Q: What is the target, and where does the binder sit on it?

The target, a ferritin-like domain-containing protein from Bacillaceae: MVPPHSLANQQKREQEAQQDDDKIGKVSKREKRDIQKAINDEYTAIQYYTRLAQLAPIEKAKEEILGIRQDEIRHFYQFTKSFYQLSGKYPKLNIFNQQFPNSYRQGLRESIRDETETAPFYFSIASRTNDLRIKRRFTQAAFDEQRHAQILQRLLEELK

The starting design, a 64-residue minibinder: MSEKLQKLIDAFSEATMSVLRKLMEADDDDDDNEDDSSYKEFASVIVKLSPGFVKSFLKIEEDD

A: The binder's two helices cover a hydrophobic patch that includes target Tyr43, Phe76, Tyr77, Tyr90, Leu93 and Ile95. Its acidic connecting loop faces target Lys81, Arg136 and Arg137. All structures and binding outcomes here are computed, not measured. Each candidate makes swaps in the reference, the best binder so far.

Q: Take threonine 16 to valine, leucine 20 to valine, glycine 52 to alanine and phenylalanine 53 to tyrosine. Thr16 touches target Leu93, Leu20 touches target Phe76, and the others have no steady contact. Which way does computed affinity move?

A: Sharply upward, by prediction, so this becomes the reference. Val16 adds target Phe76, Val20 adds target Tyr77 and Thr80, and Ala52 meets target Phe100, while Tyr53 stays uninvolved. Compact nonpolar side chains may seat the first helix better, though no single swap can take the credit.

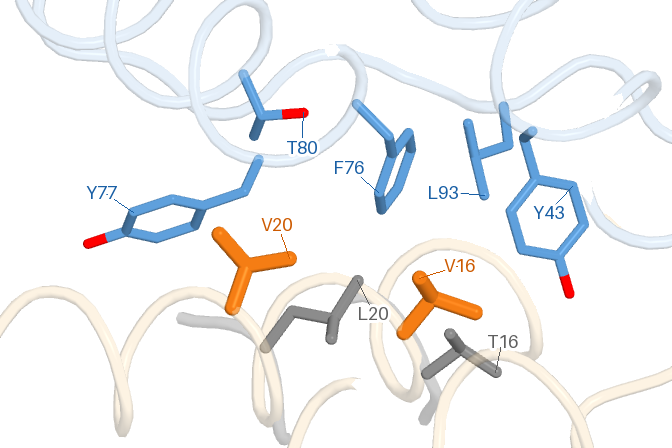
Leucine 20 to valine and threonine 16 to valine near target Phe76, Tyr77 and Leu93, with old side chains gray, new ones orange and target residues blue. Here and below, any dashes link polar atoms that lie close in one sampled model; the text follows the consensus of the predictions, so the two can differ.

Q: Val16 lies against target Phe76 and Leu93. Does valine 16 to leucine make a better or worse binder?

A: A much worse one, as modelled. Leu16 keeps Phe76 but loses Leu93, suggesting that the longer side chain fits this space poorly.

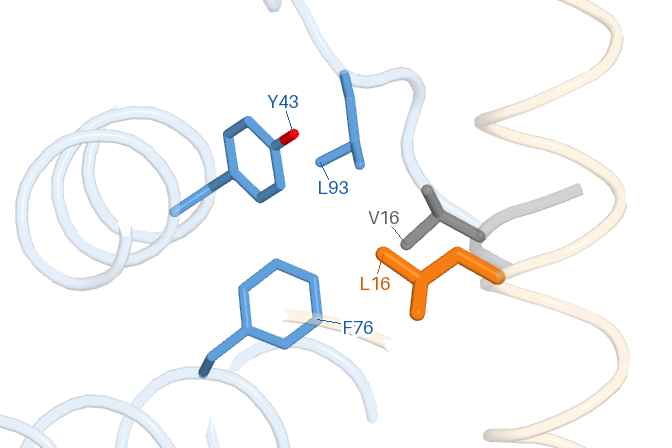
Valine 16 to leucine near target Tyr43, Phe76 and Leu93.

Q: In the loop, Asp27 hydrogen-bonds to target Tyr77 and forms a salt bridge with target Lys81. Does aspartate 27 to valine weaken the interaction?

A: Yes, greatly, in the prediction. Valine can form neither bond and only grazes Tyr77. Some first-helix packing also disappears, so the aspartate may help position that helix.

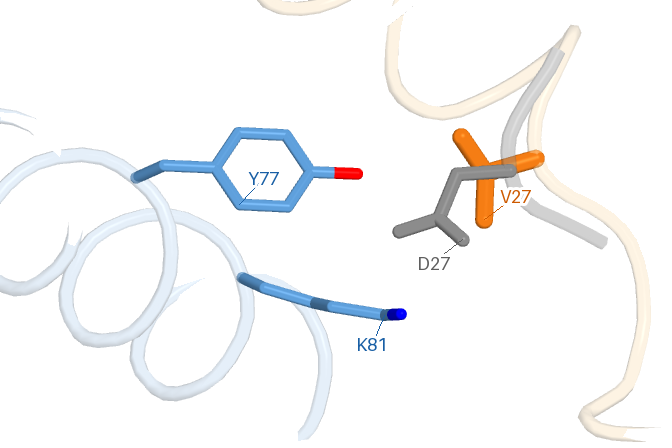
Aspartate 27 to valine near target Tyr77 and Lys81.

Q: Met17 touches target Phe76, Thr80, Tyr90, Pro91 and Leu93; Val20 touches target Phe76, Tyr77 and Thr80. Is methionine 17 to glutamine with valine 20 to leucine predicted to bind more tightly, and so worth making?

A: No, it is expected to bind far worse, and no reliable complex emerges. A polar amide may suit this oily patch badly, or leucine may crowd it.

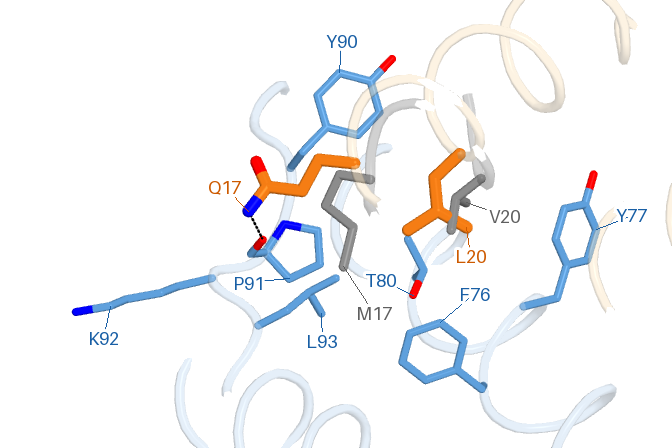
Methionine 17 to glutamine and valine 20 to leucine near target Phe76, Tyr90 and Leu93.

Q: Arg21 rests on target Tyr90. Where does arginine 21 to lysine send modelled affinity?

A: Upward, by prediction, making this the reference. Lys21 still rests on Tyr90, so the local contact doesn't explain the gain. Farther off, binder Lys55 now hydrogen-bonds to the backbone of target Gln98, and binder Leu58 meets target Phe96.

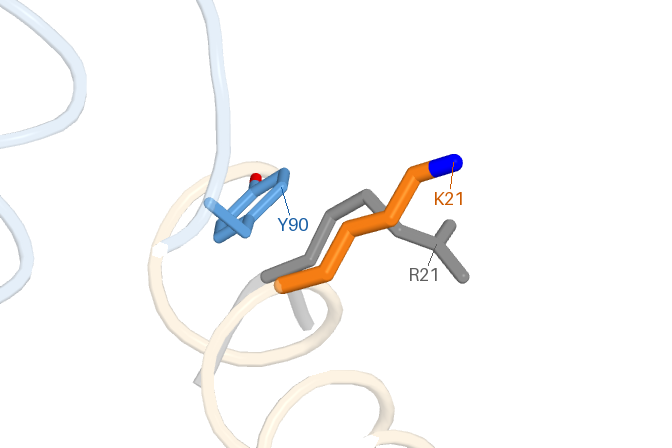
Arginine 21 to lysine beside target Tyr90.

Q: Consider methionine 1 to asparagine, tyrosine 39 to glutamate, isoleucine 46 to glutamine and leucine 49 to phenylalanine. Met1 touches target Phe96, and Tyr39 hydrogen-bonds to target Arg74's backbone. Binder Ile46 touches the target's own Ile46, and the backbones of binder Ile46 and Leu49 bond to target Gln47 and Tyr43, respectively. Better or worse?

A: Much worse, as computed, and the binder shifts. Asn1 and Phe49 make no lasting contact, Gln46 hardly engages, and Glu39 leans on Arg74 without the hydrogen bond. Losing several hydrophobic side chains plausibly loosens the fit.

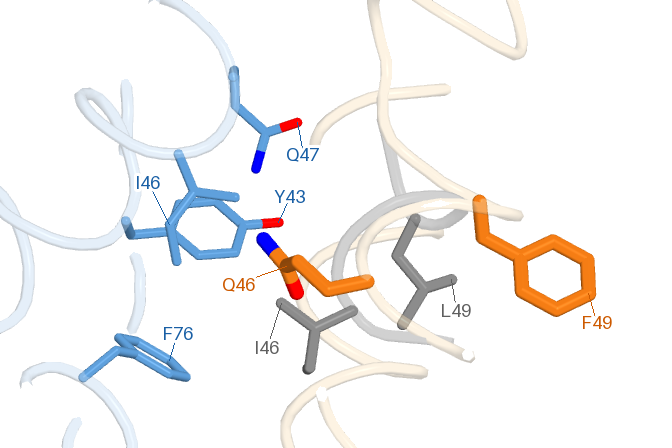
Isoleucine 46 to glutamine and leucine 49 to phenylalanine near target Tyr43, Ile46 and Gln47.

Q: Lys21 lies on target Tyr90. Does lysine 21 to valine weaken the interaction?

A: Yes, severely in the model, which finds no dependable placement. Valine may be too short to lie along the ring, and it favors helices less than lysine does.

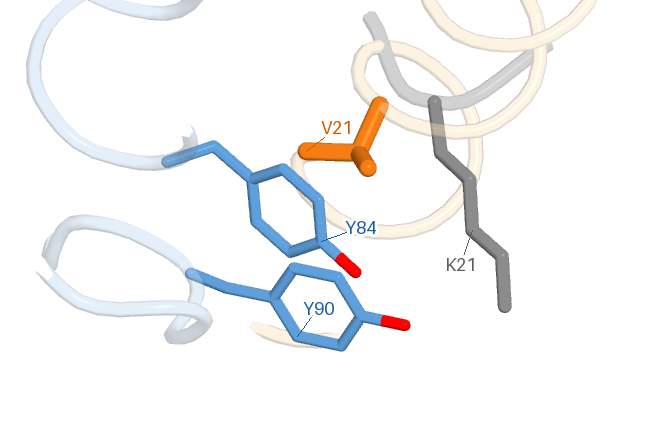
Lysine 21 to valine near target Tyr84 and Tyr90.

Q: Take leucine 5 to isoleucine, phenylalanine 12 to methionine, methionine 24 to tryptophan and leucine 58 to tyrosine. Leu5 and Leu58 touch target Phe96, Phe12 touches target Tyr43 and Ile95, and Met24 sits among target Tyr77, Lys81, Tyr84 and Tyr90. Is it worth synthesizing?

A: No, predicted binding is far worse, with no trustworthy arrangement. Tryptophan's bulk is one suspect, but this candidate cannot separate the swaps.

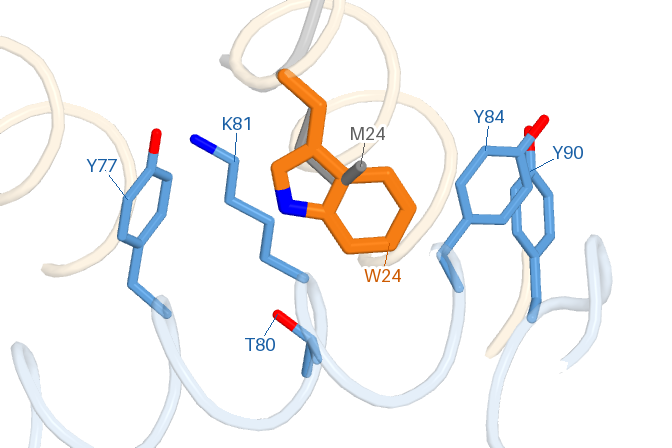
Methionine 24 to tryptophan near target Tyr77, Lys81, Tyr84 and Tyr90.

Q: Leu23 touches target Tyr77, and Phe42 touches target Ile73 and Tyr77. How does predicted affinity respond to leucine 23 to methionine with phenylalanine 42 to arginine?

A: It likely drops steeply. Met23 keeps Tyr77, but Arg42 finds no stable partner. The probable cost is replacing a ring on a hydrophobic surface with a charge.

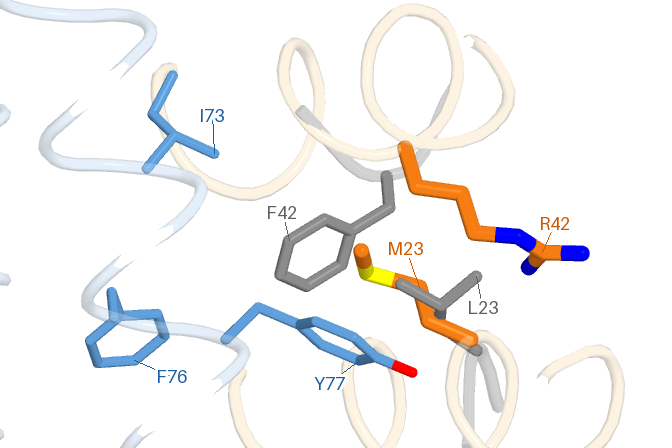
Phenylalanine 42 to arginine and leucine 23 to methionine near target Ile73, Phe76 and Tyr77.

Q: What about methionine 24 to tryptophan alone, in its niche among target Tyr77, Lys81, Tyr84 and Tyr90? Better or worse?

A: Far worse, by prediction, again without a credible complex. This swap is enough by itself, probably because the rigid double ring cannot fit where flexible methionine does.

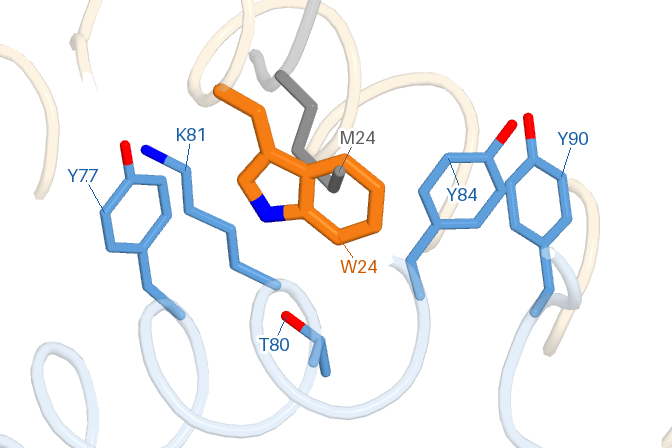
Methionine 24 to tryptophan alone, near target Tyr77, Lys81, Tyr84 and Tyr90.

Q: The loop's Asp31 forms salt bridges with target Lys81, Arg136 and Arg137. Does aspartate 31 to serine weaken the interaction?

A: No, modelled binding is essentially unaffected, and the reference stays. Ser31 makes only a backbone hydrogen bond to Lys81. The salt bridges may be worth little in a loop with so many other acidic residues.

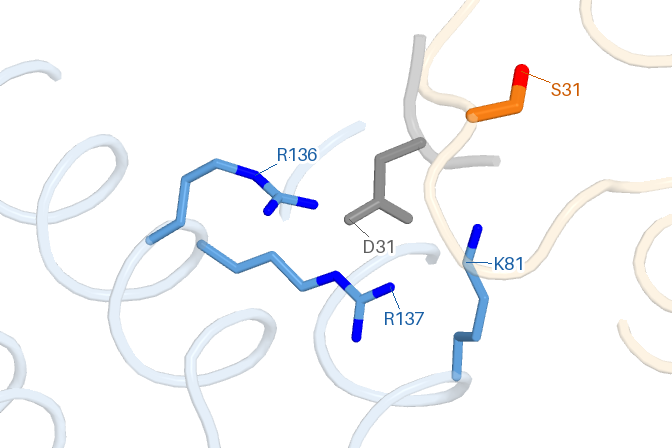
Aspartate 31 to serine near target Lys81, Arg136 and Arg137.

Q: Consider phenylalanine 12 to tyrosine, methionine 24 to valine, aspartate 31 to leucine and lysine 48 to glycine. Phe12 touches target Tyr43 and Ile95, Met24 fills its tyrosine-lined niche, Asp31 has its salt bridges, and Lys48 has no steady partner. Is it worth making?

A: No, it is predicted to bind much worse. Tyr12 adds a hydrogen bond to Tyr43, but Val24 loses target Tyr84 and Tyr90, Leu31 only brushes target Lys81, and Gly48 stays unengaged. An underfilled niche may contribute, as may glycine destabilizing the second helix.

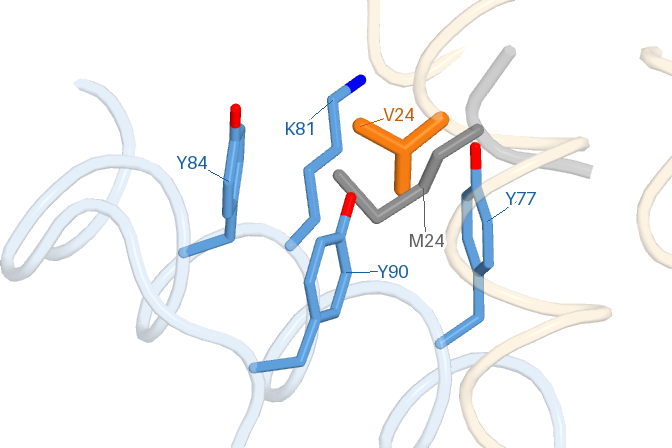
Methionine 24 to valine near target Tyr77, Lys81, Tyr84 and Tyr90.

Q: With Met24 in that niche and Leu49's backbone bonded to target Tyr43, which way are methionine 24 to leucine and leucine 49 to phenylalanine expected to shift affinity?

A: Far downward, as computed. Leu24 loses target Tyr84, and Phe49 holds no contact. Leucine may lack methionine's reach, but Phe49 also appeared in an earlier weak candidate, so either could be responsible.

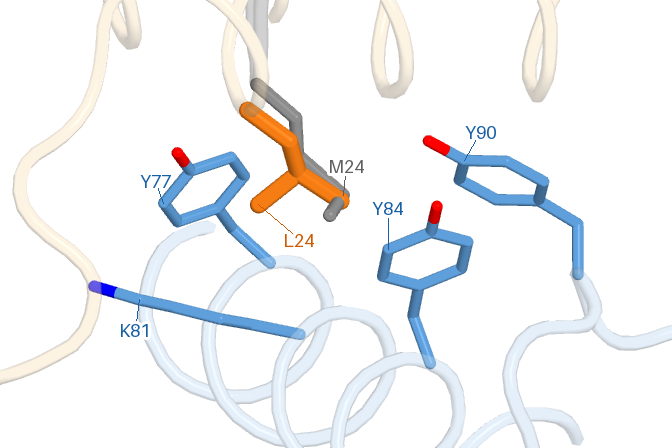
Methionine 24 to leucine near target Tyr77, Lys81, Tyr84 and Tyr90.

Q: Tyr39 hydrogen-bonds to target Arg74's backbone, and Pro51 touches target Tyr43, Gln47, Ile95 and Gln98. Is tyrosine 39 to phenylalanine with proline 51 to glutamate better or worse?

A: Better, by prediction, and it becomes the reference. The binder repositions: Phe39 lies against target Ile73, Arg74 and Tyr77, while Glu51 touches target Thr50 and forms a salt bridge with target Arg69. Binder Ser13 moves from target Leu93 to hydrogen-bond with Tyr43. Ring packing, charge pairing and removing a helix proline could each help.

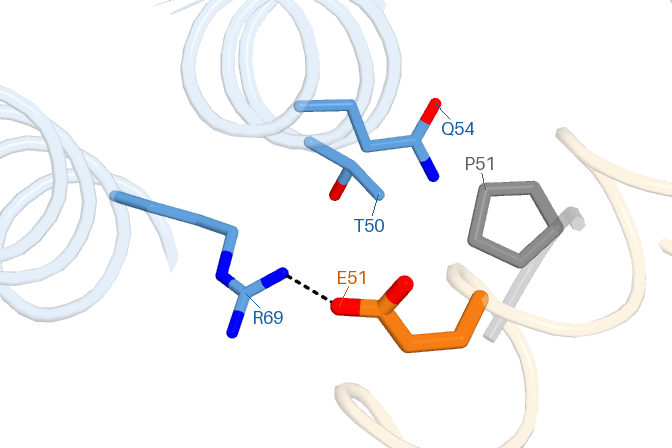
Proline 51 to glutamate near target Thr50, Gln54 and Arg69, with the old binder laid onto the new pose.

Q: Ser50 hydrogen-bonds to target Gln47. Does serine 50 to threonine weaken the interaction?

A: No, predicted binding is about the same, so the reference stands. Thr50 loses that bond but nestles against target Ile46, Gln47 and Thr50, perhaps an even trade.

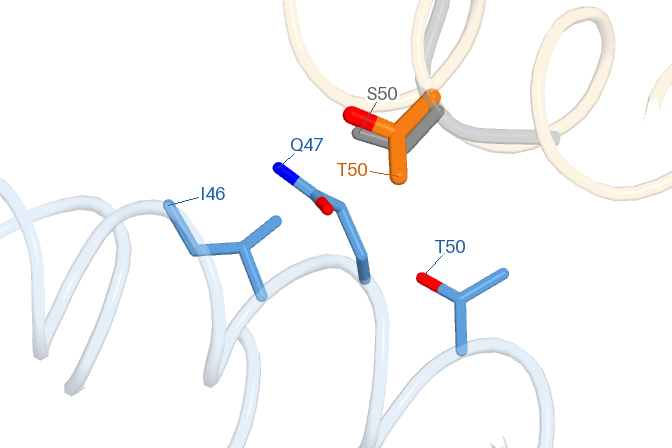
Serine 50 to threonine near target Ile46, Gln47 and Thr50.

Q: Take phenylalanine 12 to tyrosine, phenylalanine 39 to tryptophan, serine 50 to tyrosine and tyrosine 53 to asparagine. Phe12 now touches target Tyr43 and Gln47, Phe39 covers target Ile73, Arg74 and Tyr77, Ser50 bonds to Gln47, and Tyr53 touches Gln47 and bonds to target Gln98. Is it worth synthesizing?

A: No, it is expected to bind far worse. Tyr12 scarcely reaches Tyr43, Trp39 exchanges Ile73 for target Gln70, Tyr50 packs without its hydrogen bond, and Asn53 bonds to Gln47 but loses Gln98. The larger rings may together disturb the fit.

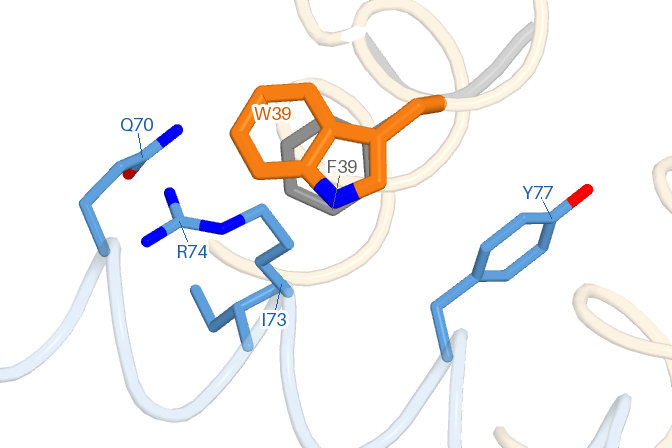
Phenylalanine 39 to tryptophan near target Gln70, Ile73, Arg74 and Tyr77.

Q: Consider valine 16 to phenylalanine, lysine 21 to leucine, alanine 43 to glutamate and valine 54 to glutamine. On the target, Val16 touches Tyr43, Phe76 and Leu93; Lys21 touches Tyr90; Ala43 skims Gln70 and Ile73; and Val54 touches Gln47, Thr50, Arg51 and Phe100. Where does computed affinity go?

A: It likely drops. Leu21 keeps Tyr90, Glu43 hydrogen-bonds to Gln70, and Gln54 bonds to Arg51's backbone while losing Gln47. Phe16 loses Leu93, as leucine did, and binder Ser13 loses its bonds to Tyr43. Bulk at position 16 may outweigh the new bonds.

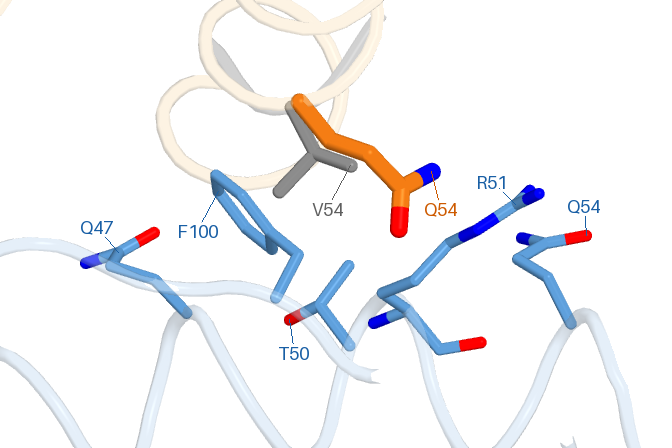
Valine 54 to glutamine near target Gln47, Thr50, Arg51 and Phe100.

Q: Ile9 touches target Ile95. Is isoleucine 9 to alanine better or worse?

A: Neither; modelled binding stays comparable, and the reference is kept. Ala9 still touches Ile95, and binder Tyr53 now joins it there, possibly making up for the lost bulk.

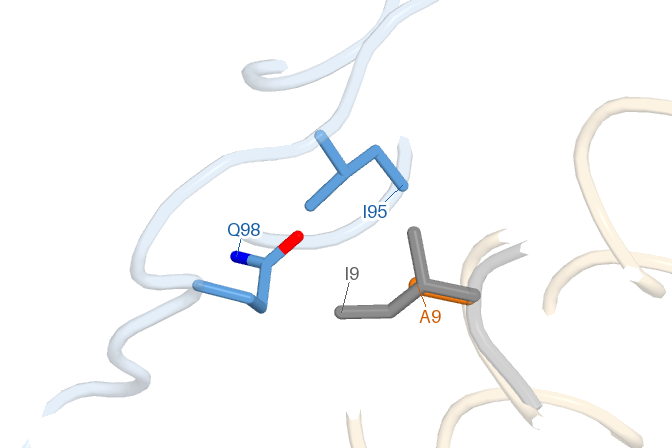
Isoleucine 9 to alanine near target Ile95 and Gln98.

Q: Which design is best overall?

A: The one carrying Val16, Val20, Lys21, Phe39, Glu51, Ala52 and Tyr53. It has a confidently modelled interface and is predicted to bind far better than the start.

Its sequence: MSEKLQKLIDAFSEAVMSVVKKLMEADDDDDDNEDDSSFKEFASVIVKLSEAYVKSFLKIEEDD

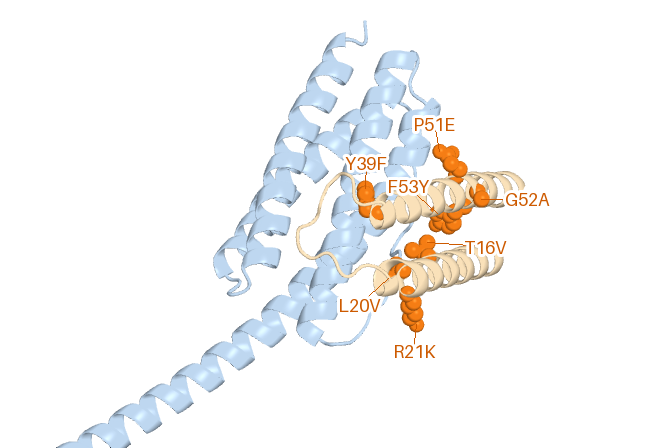
The whole final complex, with the target pale blue, the binder pale orange and side chains that differ from the start as orange spheres.

Q: What does this target want from a binder?

A: The predictions favor a closely fitted hydrophobic face. On the first helix, that means compact valines at 16 and 20 against target Phe76, flexible methionines at 17 and 24, and lysine at 21 along target Tyr90. On the second, they favor phenylalanines at 39 and 42 over target Ile73 and Tyr77. Binder Asp27 pairs with target Tyr77 and Lys81, and binder Glu51 with target Arg69, while positions 9, 31 and 50 tolerate the small residues tried.

They disfavor leucine at 16, valine at 21 or 27, and tryptophan at 24, each harmful alone. With less certainty, since the swaps came in groups, they also argue against other replacements for Met24 and against polar or charged side chains at binder positions 17, 42 and 46.